# Designing a minibinder against a cis-CaaD-like tautomerase domain

Target sequence: MPLWLIFHPDGTFEDDASKAAFSADITKYYTRIGLPAFYVVVNFIKMSENTVWVGGEKPKKPFIRITIDHIAVNLPNDDKIYRKAADGLDAVMKPHIDDKGYRSEFHVNETERRLWKIDGLHAPPFGSEEEKTWARDNRASPWEKSSL

Starting binder sequence: MKEEIIEKMKKELDEAVKELKEALKEGEVPDDETIFIALYLVRQVMNKFNYDDQEDFNELVKFMFDRLN

Predicted structure:
Amino acid sequence: MPLWLIFHPDGTFEDDASKAAFSADITKYYTRIGLPAFYVVVNFIKMSENTVWVGGEKPKKPFIRITIDHIAVNLPNDDKIYRKAADGLDAVMKPHIDDKGYRSEFHVNETERRLWKIDGLHAPPFGSEEEKTWARDNRASPWEKSSL
Amino acid sequence: MKEEIIEKMKKELDEAVKELKEALKEGEVPDDETIFIALYLVRQVMNKFNYDDQEDFNELVKFMFDRLN
Repeated sequence: MPLWLIFHPDGTFEDDASKAAFSADITKYYTRIGLPAFYVVVNFIKMSENTVWVGGEKPKKPFIRITIDHIAVNLPNDDKIYRKAADGLDAVMKPHIDDKGYRSEFHVNETERRLWKIDGLHAPPFGSEEEKTWARDNRASPWEKSSL
Repeated sequence: MKEEIIEKMKKELDEAVKELKEALKEGEVPDDETIFIALYLVRQVMNKFNYDDQEDFNELVKFMFDRLN
């Protein structure tokens, strides 16, 4: 996990090509640092008519709301680091949101990794040899403490 | 002992930064990769020293982030 919940109105992200392009850019962002590609989960959640309200009004342009959960590695509590990370995520989104004339808002939740399992296994520590194996194979596999 | 180990890790991180910058064609880390490179390098060095303390991990990541910018 990174988990991206992409809440989008009708008329946006309607075709497989647009979803695939955005999902690929999100996945590439995380695999550059060695995270397994399969950690990255993207859900496109289409919002029904009249279910999106911003400031008490219906948006005039398509409005995309994104919740991101980070669990594999968390950041230090530091203003400069948080700003840099948010700018990096914003850059990933730009071709798929801003460049299409959409408005957006996102935020990141950082969550407890000990409360995380994939295919019934605990994930190996960030940067471990076991995690490198998961990244190479692009799947979860048993390791010494995967069931403890 | 703790301060001594942390200083040794900082020296190793400084050497890793120098080597990374020399390997890069223009001597600069891509701006959007800085924090992830810091996370990765710090974890690798701490693993080498068999050292696992979250507060010190966070402090070393901040140290590396400043060095990479």

The target is a tautomerase cis-CaaD-like domain-containing protein from leotiomyceta, and the binder is a 69-residue helical miniprotein. The site draws on three stretches of the target: Y29 to L35, the loop and helix from V73 to G88, and P125 to K132. Each mixes nonpolar surface with charged side chains.

At the start, binder helix 2 lays I35, F36 and L39 against nonpolar target residues, including Y29, I33, L75 and F126, and forms salt bridges to target R32 and K84. Binder helix 3 runs along target P76 to K84.

All structures and binding outcomes here are computed predictions, not measurements. Each candidate makes one or more swaps in the incumbent, the best design so far, and is compared with it.

## 1. R43Q

With R43Q, the predictions suggest the binder may well bind much as before. Glutamine rests against target F126 from helix 2, as arginine does, although binder L39 loses touch with target V73. The positive charge therefore seems dispensable here. The starting design remains the incumbent.

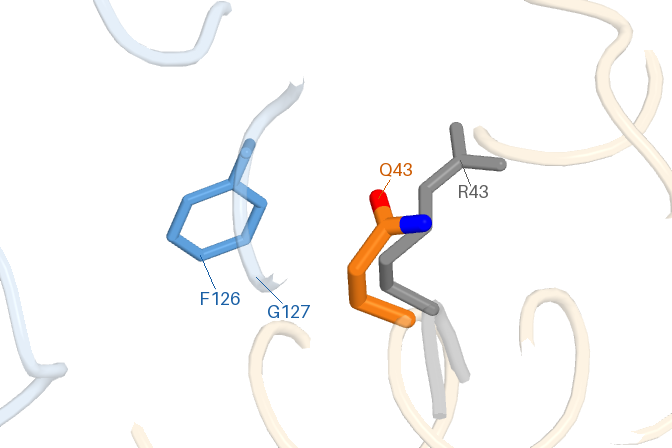
R43Q beside target F126 and G127, with the old side chain in gray, the new one in orange and target residues in blue. These views use one predicted model apiece and draw its polar contacts as dashes; only those that persist from model to model count as bonds in the text.

## 2. R43E+N69L

Swapped into the incumbent, R43E+N69L impairs predicted binding. Beforehand, binder R43 lies on target F126 and the terminal N69 only grazes target K84. The candidate has no reliable placement on the target, so its contacts cannot show which swap is responsible. Neither is kept.

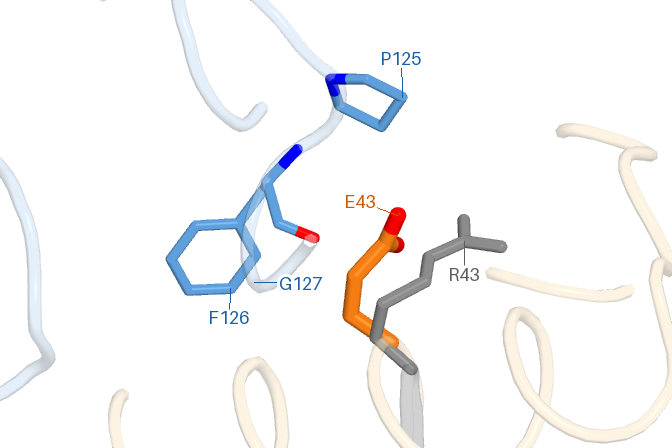
R43E with target P125, F126 and G127.

## 3. D14E+D32T

In a word, the prediction for D14E+D32T is better. On helix 2, position 32 gives up its salt bridge to target R32, and the threonine settles against target G88 and A91, small residues that plausibly leave room for it. Nearby, binder E33 gains target Y29, binder F36 gains target H70, and binder I35 trades target L75 for K84.

Position 14, on helix 1, has no lasting target contact in either form. That makes D32T the likelier cause, though it is not tested alone. Both swaps enter the incumbent.

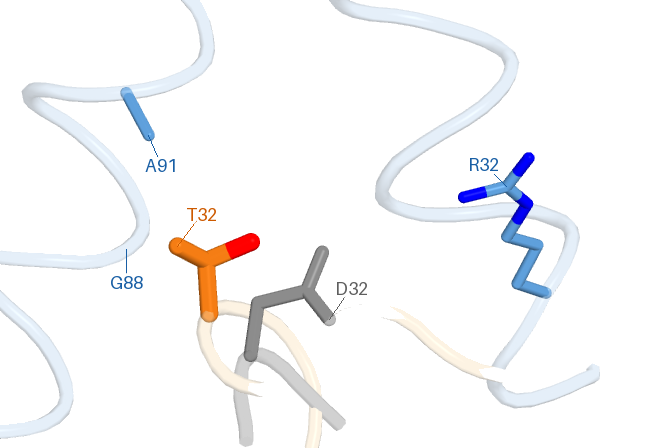
D32T with target R32, G88 and A91.

## 4. D31F+I35V

Set against the incumbent, D31F+I35V is inferior in predicted binding. Phenylalanine at binder position 31 still meets target K84 but cannot replace the aspartate's salt bridge. One helical turn along, binder I35 covers target I81, K84 and A85, whereas the shorter valine reaches only K84. Either loss could matter, and the pair is dropped.

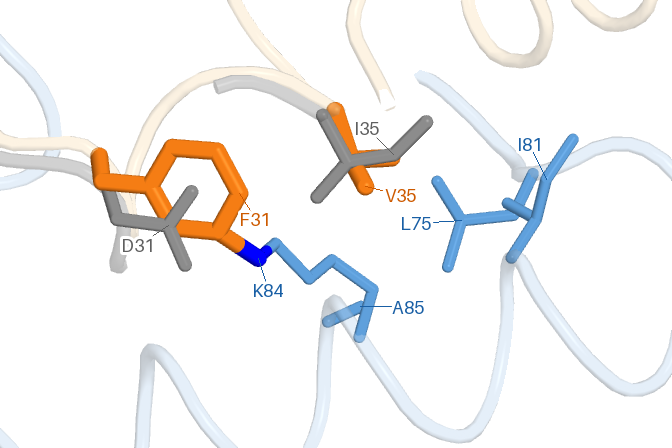
I35V and D31F with target L75, I81, K84 and A85.

## 5. V61M+F65L

For V61M+F65L, predicted affinity stays about level with the incumbent. On helix 3, methionine takes over the valine's contact with target P76. Leucine keeps target I81 but lacks the phenyl ring's reach to K80 and K84. Contacts on helix 2 shift both ways, so gains may offset losses, or these positions may simply tolerate different nonpolar shapes. The incumbent stands.

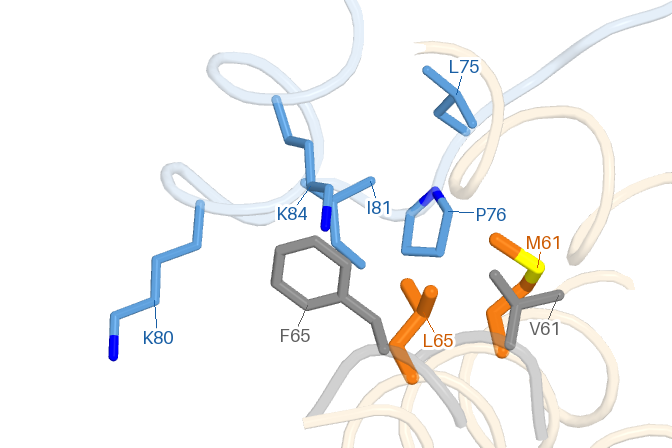
F65L and V61M with target L75, P76, K80, I81 and K84.

## 6. D31E+T32N+N58D

With D31E+T32N+N58D, the binder is expected to bind about as tightly. Binder E31 preserves the salt bridge to target K84, and binder D58 stays on target P76. Like threonine, binder N32 sits against target G88 and A91, and it adds hydrogen bonds to target Y29 and the G88 backbone. These bring no evident net gain, perhaps because polar groups must give up water to form them. None of the swaps is kept.

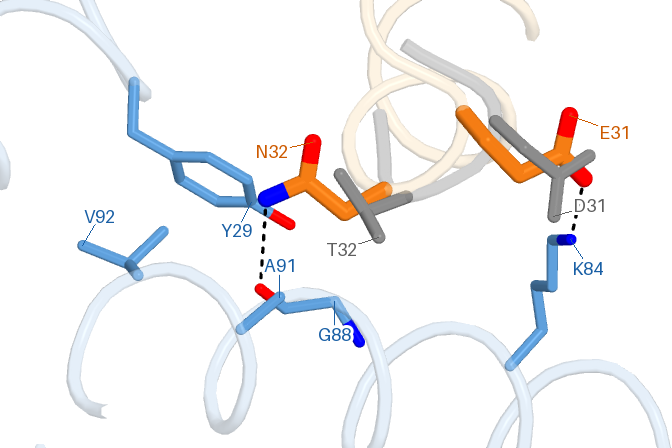
T32N and D31E with target Y29, K84, G88, A91 and V92.

## 7. E33W+R43L+V61W+K62E

With E33W+R43L+V61W+K62E, the binder may well bind far less avidly, going by the prediction. In the incumbent, E33 pairs with target R32, R43 meets target F126, and V61 and K62 both touch target P76. No dependable complex emerges after the swaps. Removing a salt bridge while adding two bulky tryptophans could disrupt the fit, but the effects cannot be separated. The candidate is discarded.

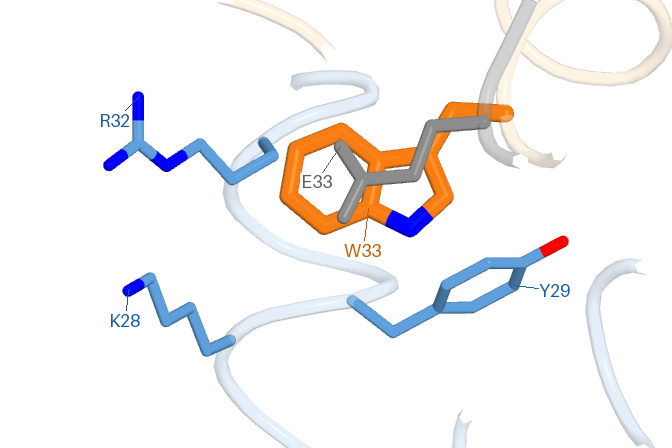
E33W with target K28, Y29 and R32.

## 8. R43G

Introduced into the incumbent, R43G boosts modelled binding. The arginine leans on target F126, while glycine only brushes F126 and G127, and binder Q44 and N47 lose hydrogen bonds to the target. Earlier in helix 2, however, the T32 backbone bonds to target Y29, F36 reaches target V73, and Y40 reaches target L35. Removing the side chain may let the helix seat more comfortably. G43 is carried forward.

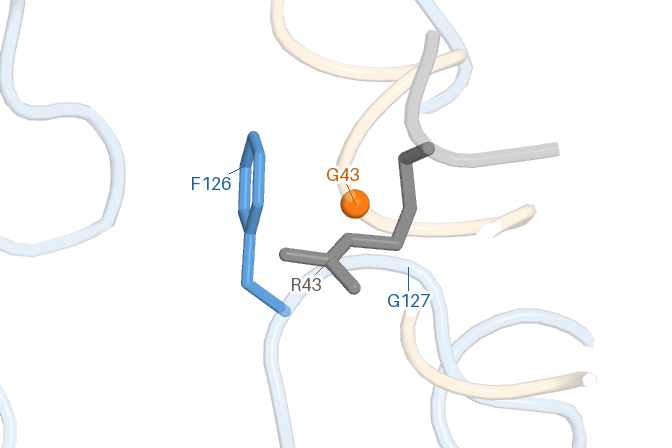
R43G with target F126 and G127.

## 9. D31E+E33S+L39H+G43L

The one-word forecast for D31E+E33S+L39H+G43L is worse. Binder E31 retains the salt bridge to target K84, but binder S33 loses the one to target R32. Histidine at 39 hydrogen-bonds to the backbone of target N74 while giving up the leucine's contact with target F126, a ring that binder L43 now presses against. The lost charge pair, a more polar central residue and renewed bulk at 43 are all possible costs. The incumbent is unchanged.

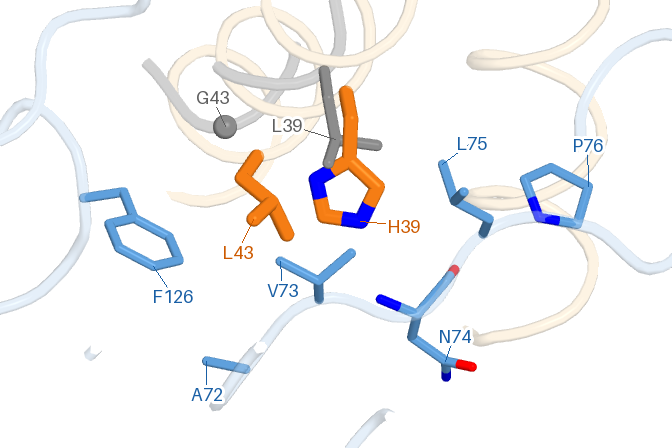
L39H and G43L with target A72, V73, N74, L75, P76 and F126.

## 10. D31I+I35P+F36M+Y40R

Compared with the incumbent, D31I+I35P+F36M+Y40R proves superior in computed binding. All four swaps lie on helix 2. Isoleucine at 31 forfeits the salt bridge to target K84, and proline at 35 keeps target K84 and A85 but not I81. Proline often disturbs helices and is probably tolerated here because it sits near the helix start.

Flexible methionine at 36 gathers on target Y29, Y30 and I33, leaving the phenylalanine's partners H70, V73, L75 and A85. Arginine at 40 replaces the tyrosine's broad footprint with a contact on target I33 and a hydrogen bond to the target R32 backbone. These narrower contacts do not readily explain the gain, and no single swap can be credited. All four join the incumbent.

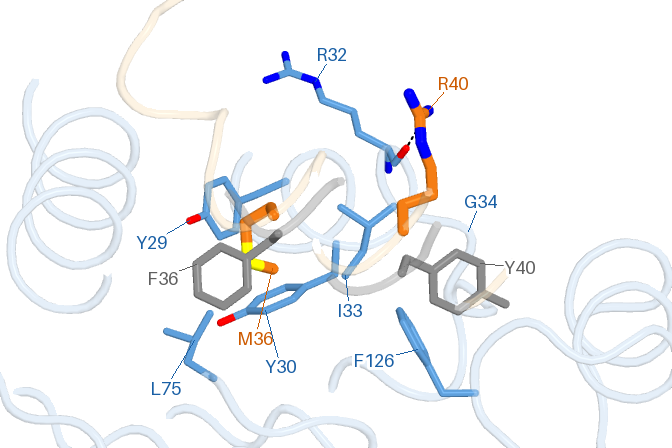
F36M and Y40R with target Y29, Y30, R32, I33, G34, L75 and F126.

## 11. E33D

For E33D, modelled affinity holds roughly steady. Aspartate is one methylene shorter than glutamate but makes the same salt bridge to target R32, whose long side chain can presumably adjust to either. The incumbent keeps E33.

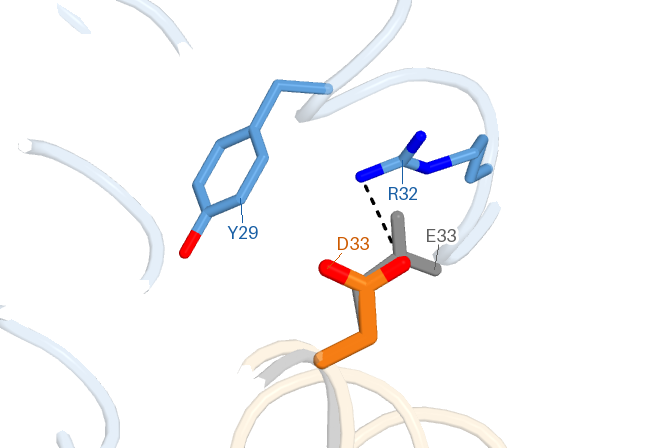
E33D with target Y29 and R32.

## 12. G43I

With G43I, the binder is expected to bind much less tightly. Isoleucine contacts target V73 and F126 from a position where glycine hardly touches anything. Meanwhile, binder M36 loses target Y30, binder N47 no longer rests on target G127, and binder R40 changes partners. A stiff, branched side chain may wedge the helix out of position, whereas arginine and glutamine could bend aside. The added nonpolar contact does not pay, and G43 stays.

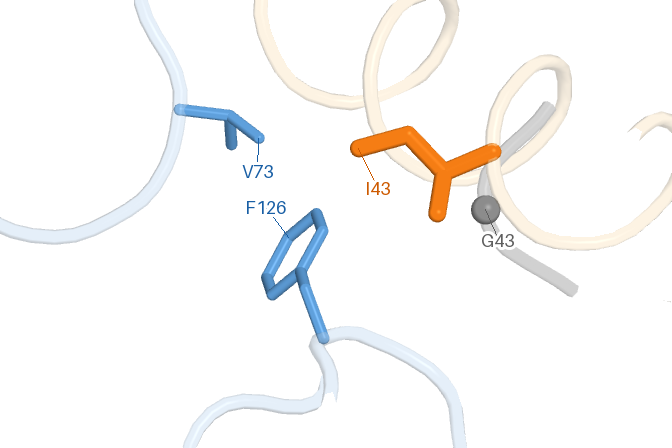
G43I with target V73 and F126.

## 13. I31Q+F57N+F65P

With I31Q+F57N+F65P, the binder is predicted to hold the target far less avidly. The incumbent's I31 scarcely meets target K84, but on helix 3, F57 covers target V73 and F126, and F65 covers target K80, I81 and K84. The candidate finds no convincing bound arrangement. Losing both rings and placing proline late in a helix are plausible causes, though neither is isolated. The swaps are dropped.

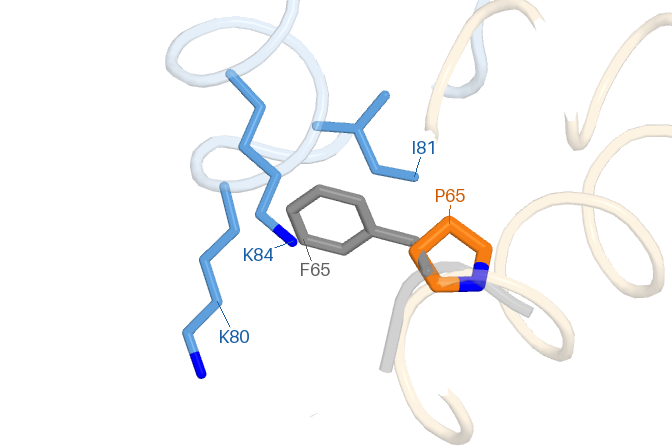
F65P with target K80, I81 and K84.

## 14. P35F+R40Y+N47Y+K62Q

Applied to the incumbent, P35F+R40Y+N47Y+K62Q severely impairs predicted binding. Before the swaps, binder P35 fits against target K84 and A85, binder R40 and N47 bond to the target backbone at R32 and G127, and binder K62 lies on target P76 and I81. Three new aromatic rings may overcrowd helix 2, but the modelled complex is too uncertain to confirm this. The incumbent holds.

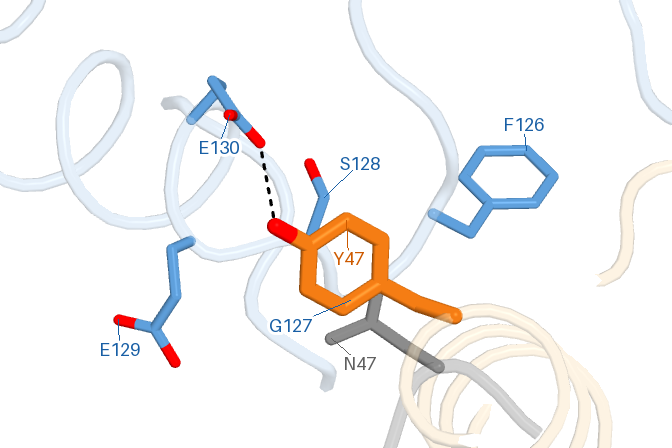
N47Y with target F126, G127, S128, E129 and E130.

## 15. E33D+Q44E+K62I

Summed up in a word, the computed result for E33D+Q44E+K62I is better. Binder Q44 has no stable partner, but glutamate there forms a salt bridge with target K132 and touches target G127. Isoleucine at 62 keeps target P76 and I81 and extends to D78. Binder D33 still pairs with target R32, while binder R40 moves its hydrogen bond from the backbone of target R32 to that of I33.

Since E33D alone is neutral in candidate 11, the gain probably comes from the new charge pair, the nonpolar residue at 62, or both. All three swaps are adopted.

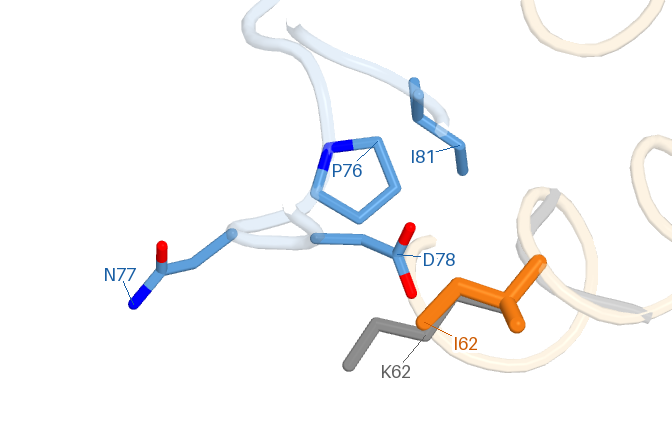
K62I with target P76, N77, D78 and I81.

## 16. I5L+T32N+P35V

Weighed against the incumbent, I5L+T32N+P35V is markedly inferior in modelled binding. Position 5, on helix 1, makes no consistent target contact. Asparagine at 32 keeps target D87 but loses G88, valine at 35 adds target I81, and binder E44 slips off target G127. These modest shifts hardly explain so large a drop. T32N is tolerated within candidate 6, which casts suspicion on losing the proline, although the surrounding sequence differs. Nothing is carried forward.

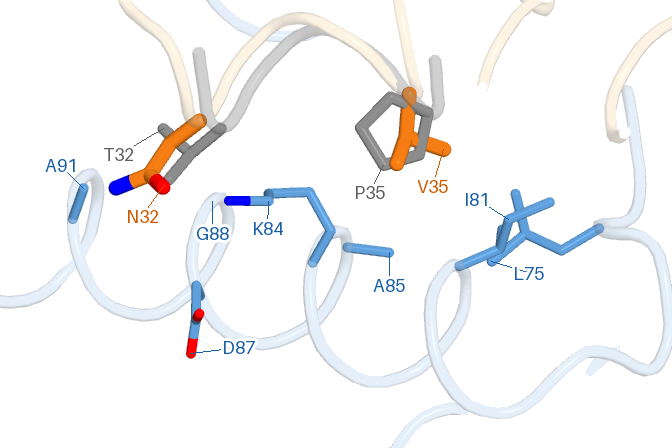
P35V and T32N with target L75, I81, K84, A85, D87, G88 and A91.

## 17. M1S+A38V

For M1S+A38V, predicted affinity falls sharply. Neither position steadily touches the target before or after, yet binder E44 fits less closely against target K132, and binder I62 loses target D78 and I81. The effect seems indirect. A larger, branched residue at 38 in helix 2 might alter how the binder's helices fit together, though M1S cannot be excluded. Both swaps are rejected.

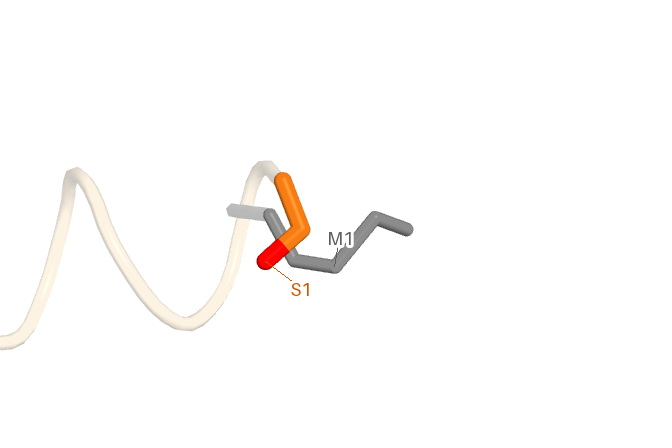
M1S, with no target residue near enough to be drawn.

## 18. N47D+N58M+I62V

With N47D+N58M+I62V, the binder is expected to bind less tightly. Binder N47 hydrogen-bonds to the backbone of target F126. Aspartate bonds to the target E129 backbone instead and puts a negative charge beside target E129 and E130. On helix 3, M58 spreads from target P76 onto N74 and L75, while the smaller V62 loses target D78. Charge repulsion is a reasonable but unproven explanation, and the incumbent is retained.

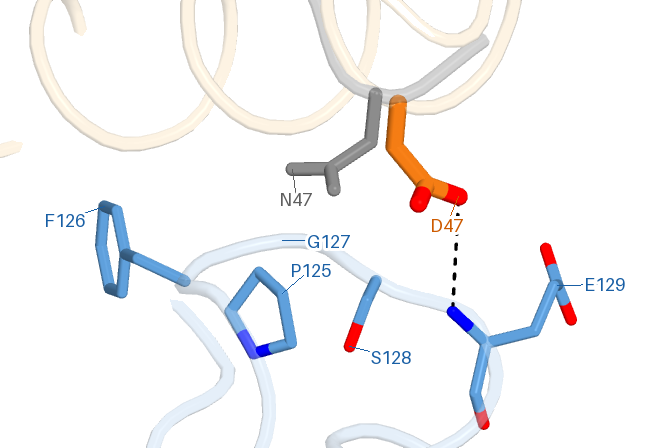
N47D with target P125, F126, G127, S128 and E129.

## The resulting design

The best design overall is candidate 15, which is predicted to bind far better than the start and has a confidently modelled interface. It carries D14E+D31I+D32T+E33D+I35P+F36M+Y40R+R43G+Q44E+K62I.

Final binder sequence: MKEEIIEKMKKELEEAVKELKEALKEGEVPITDTPMIALRLVGEVMNKFNYDDQEDFNELVIFMFDRLN

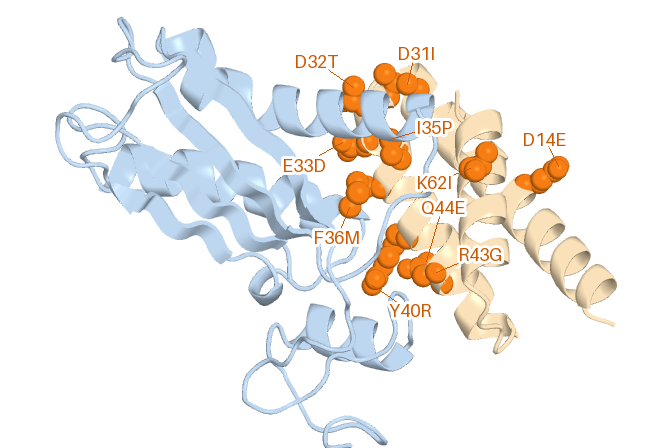
The whole final complex, with the target in pale blue, the binder in pale orange and side chains that differ from the start as orange spheres.

## What this target wants from a binder

The predictions favor a nonpolar center on binder helix 2, with M36 against target Y29, Y30 and I33, and L39 against target V73, L75 and F126. Compact binder residues, T32 and P35, face the target helix from K84 to G88. The clearest preference, supported by single swaps, is for glycine at binder position 43, opposite target F126. Most other preferences are inferred from grouped swaps.

Around that center, the favored design matches charges: an acid of either length at 33 for target R32, arginine at 40 for target E131, and glutamate at 44 for target K132. Binder R40 and the neutral N47 also hydrogen-bond to the target backbone. Helix 3 supplies nonpolar side chains at 57, 61, 62 and 65 to cover target V73, P76 and I81.

The predictions argue against branched bulk at binder position 43 and, more tentatively, against an acid at 47, several new large aromatics at the interface, or removing both helix 3 rings while introducing proline. Swaps away from the interface also call for care, and an added contact is no guarantee of better predicted binding.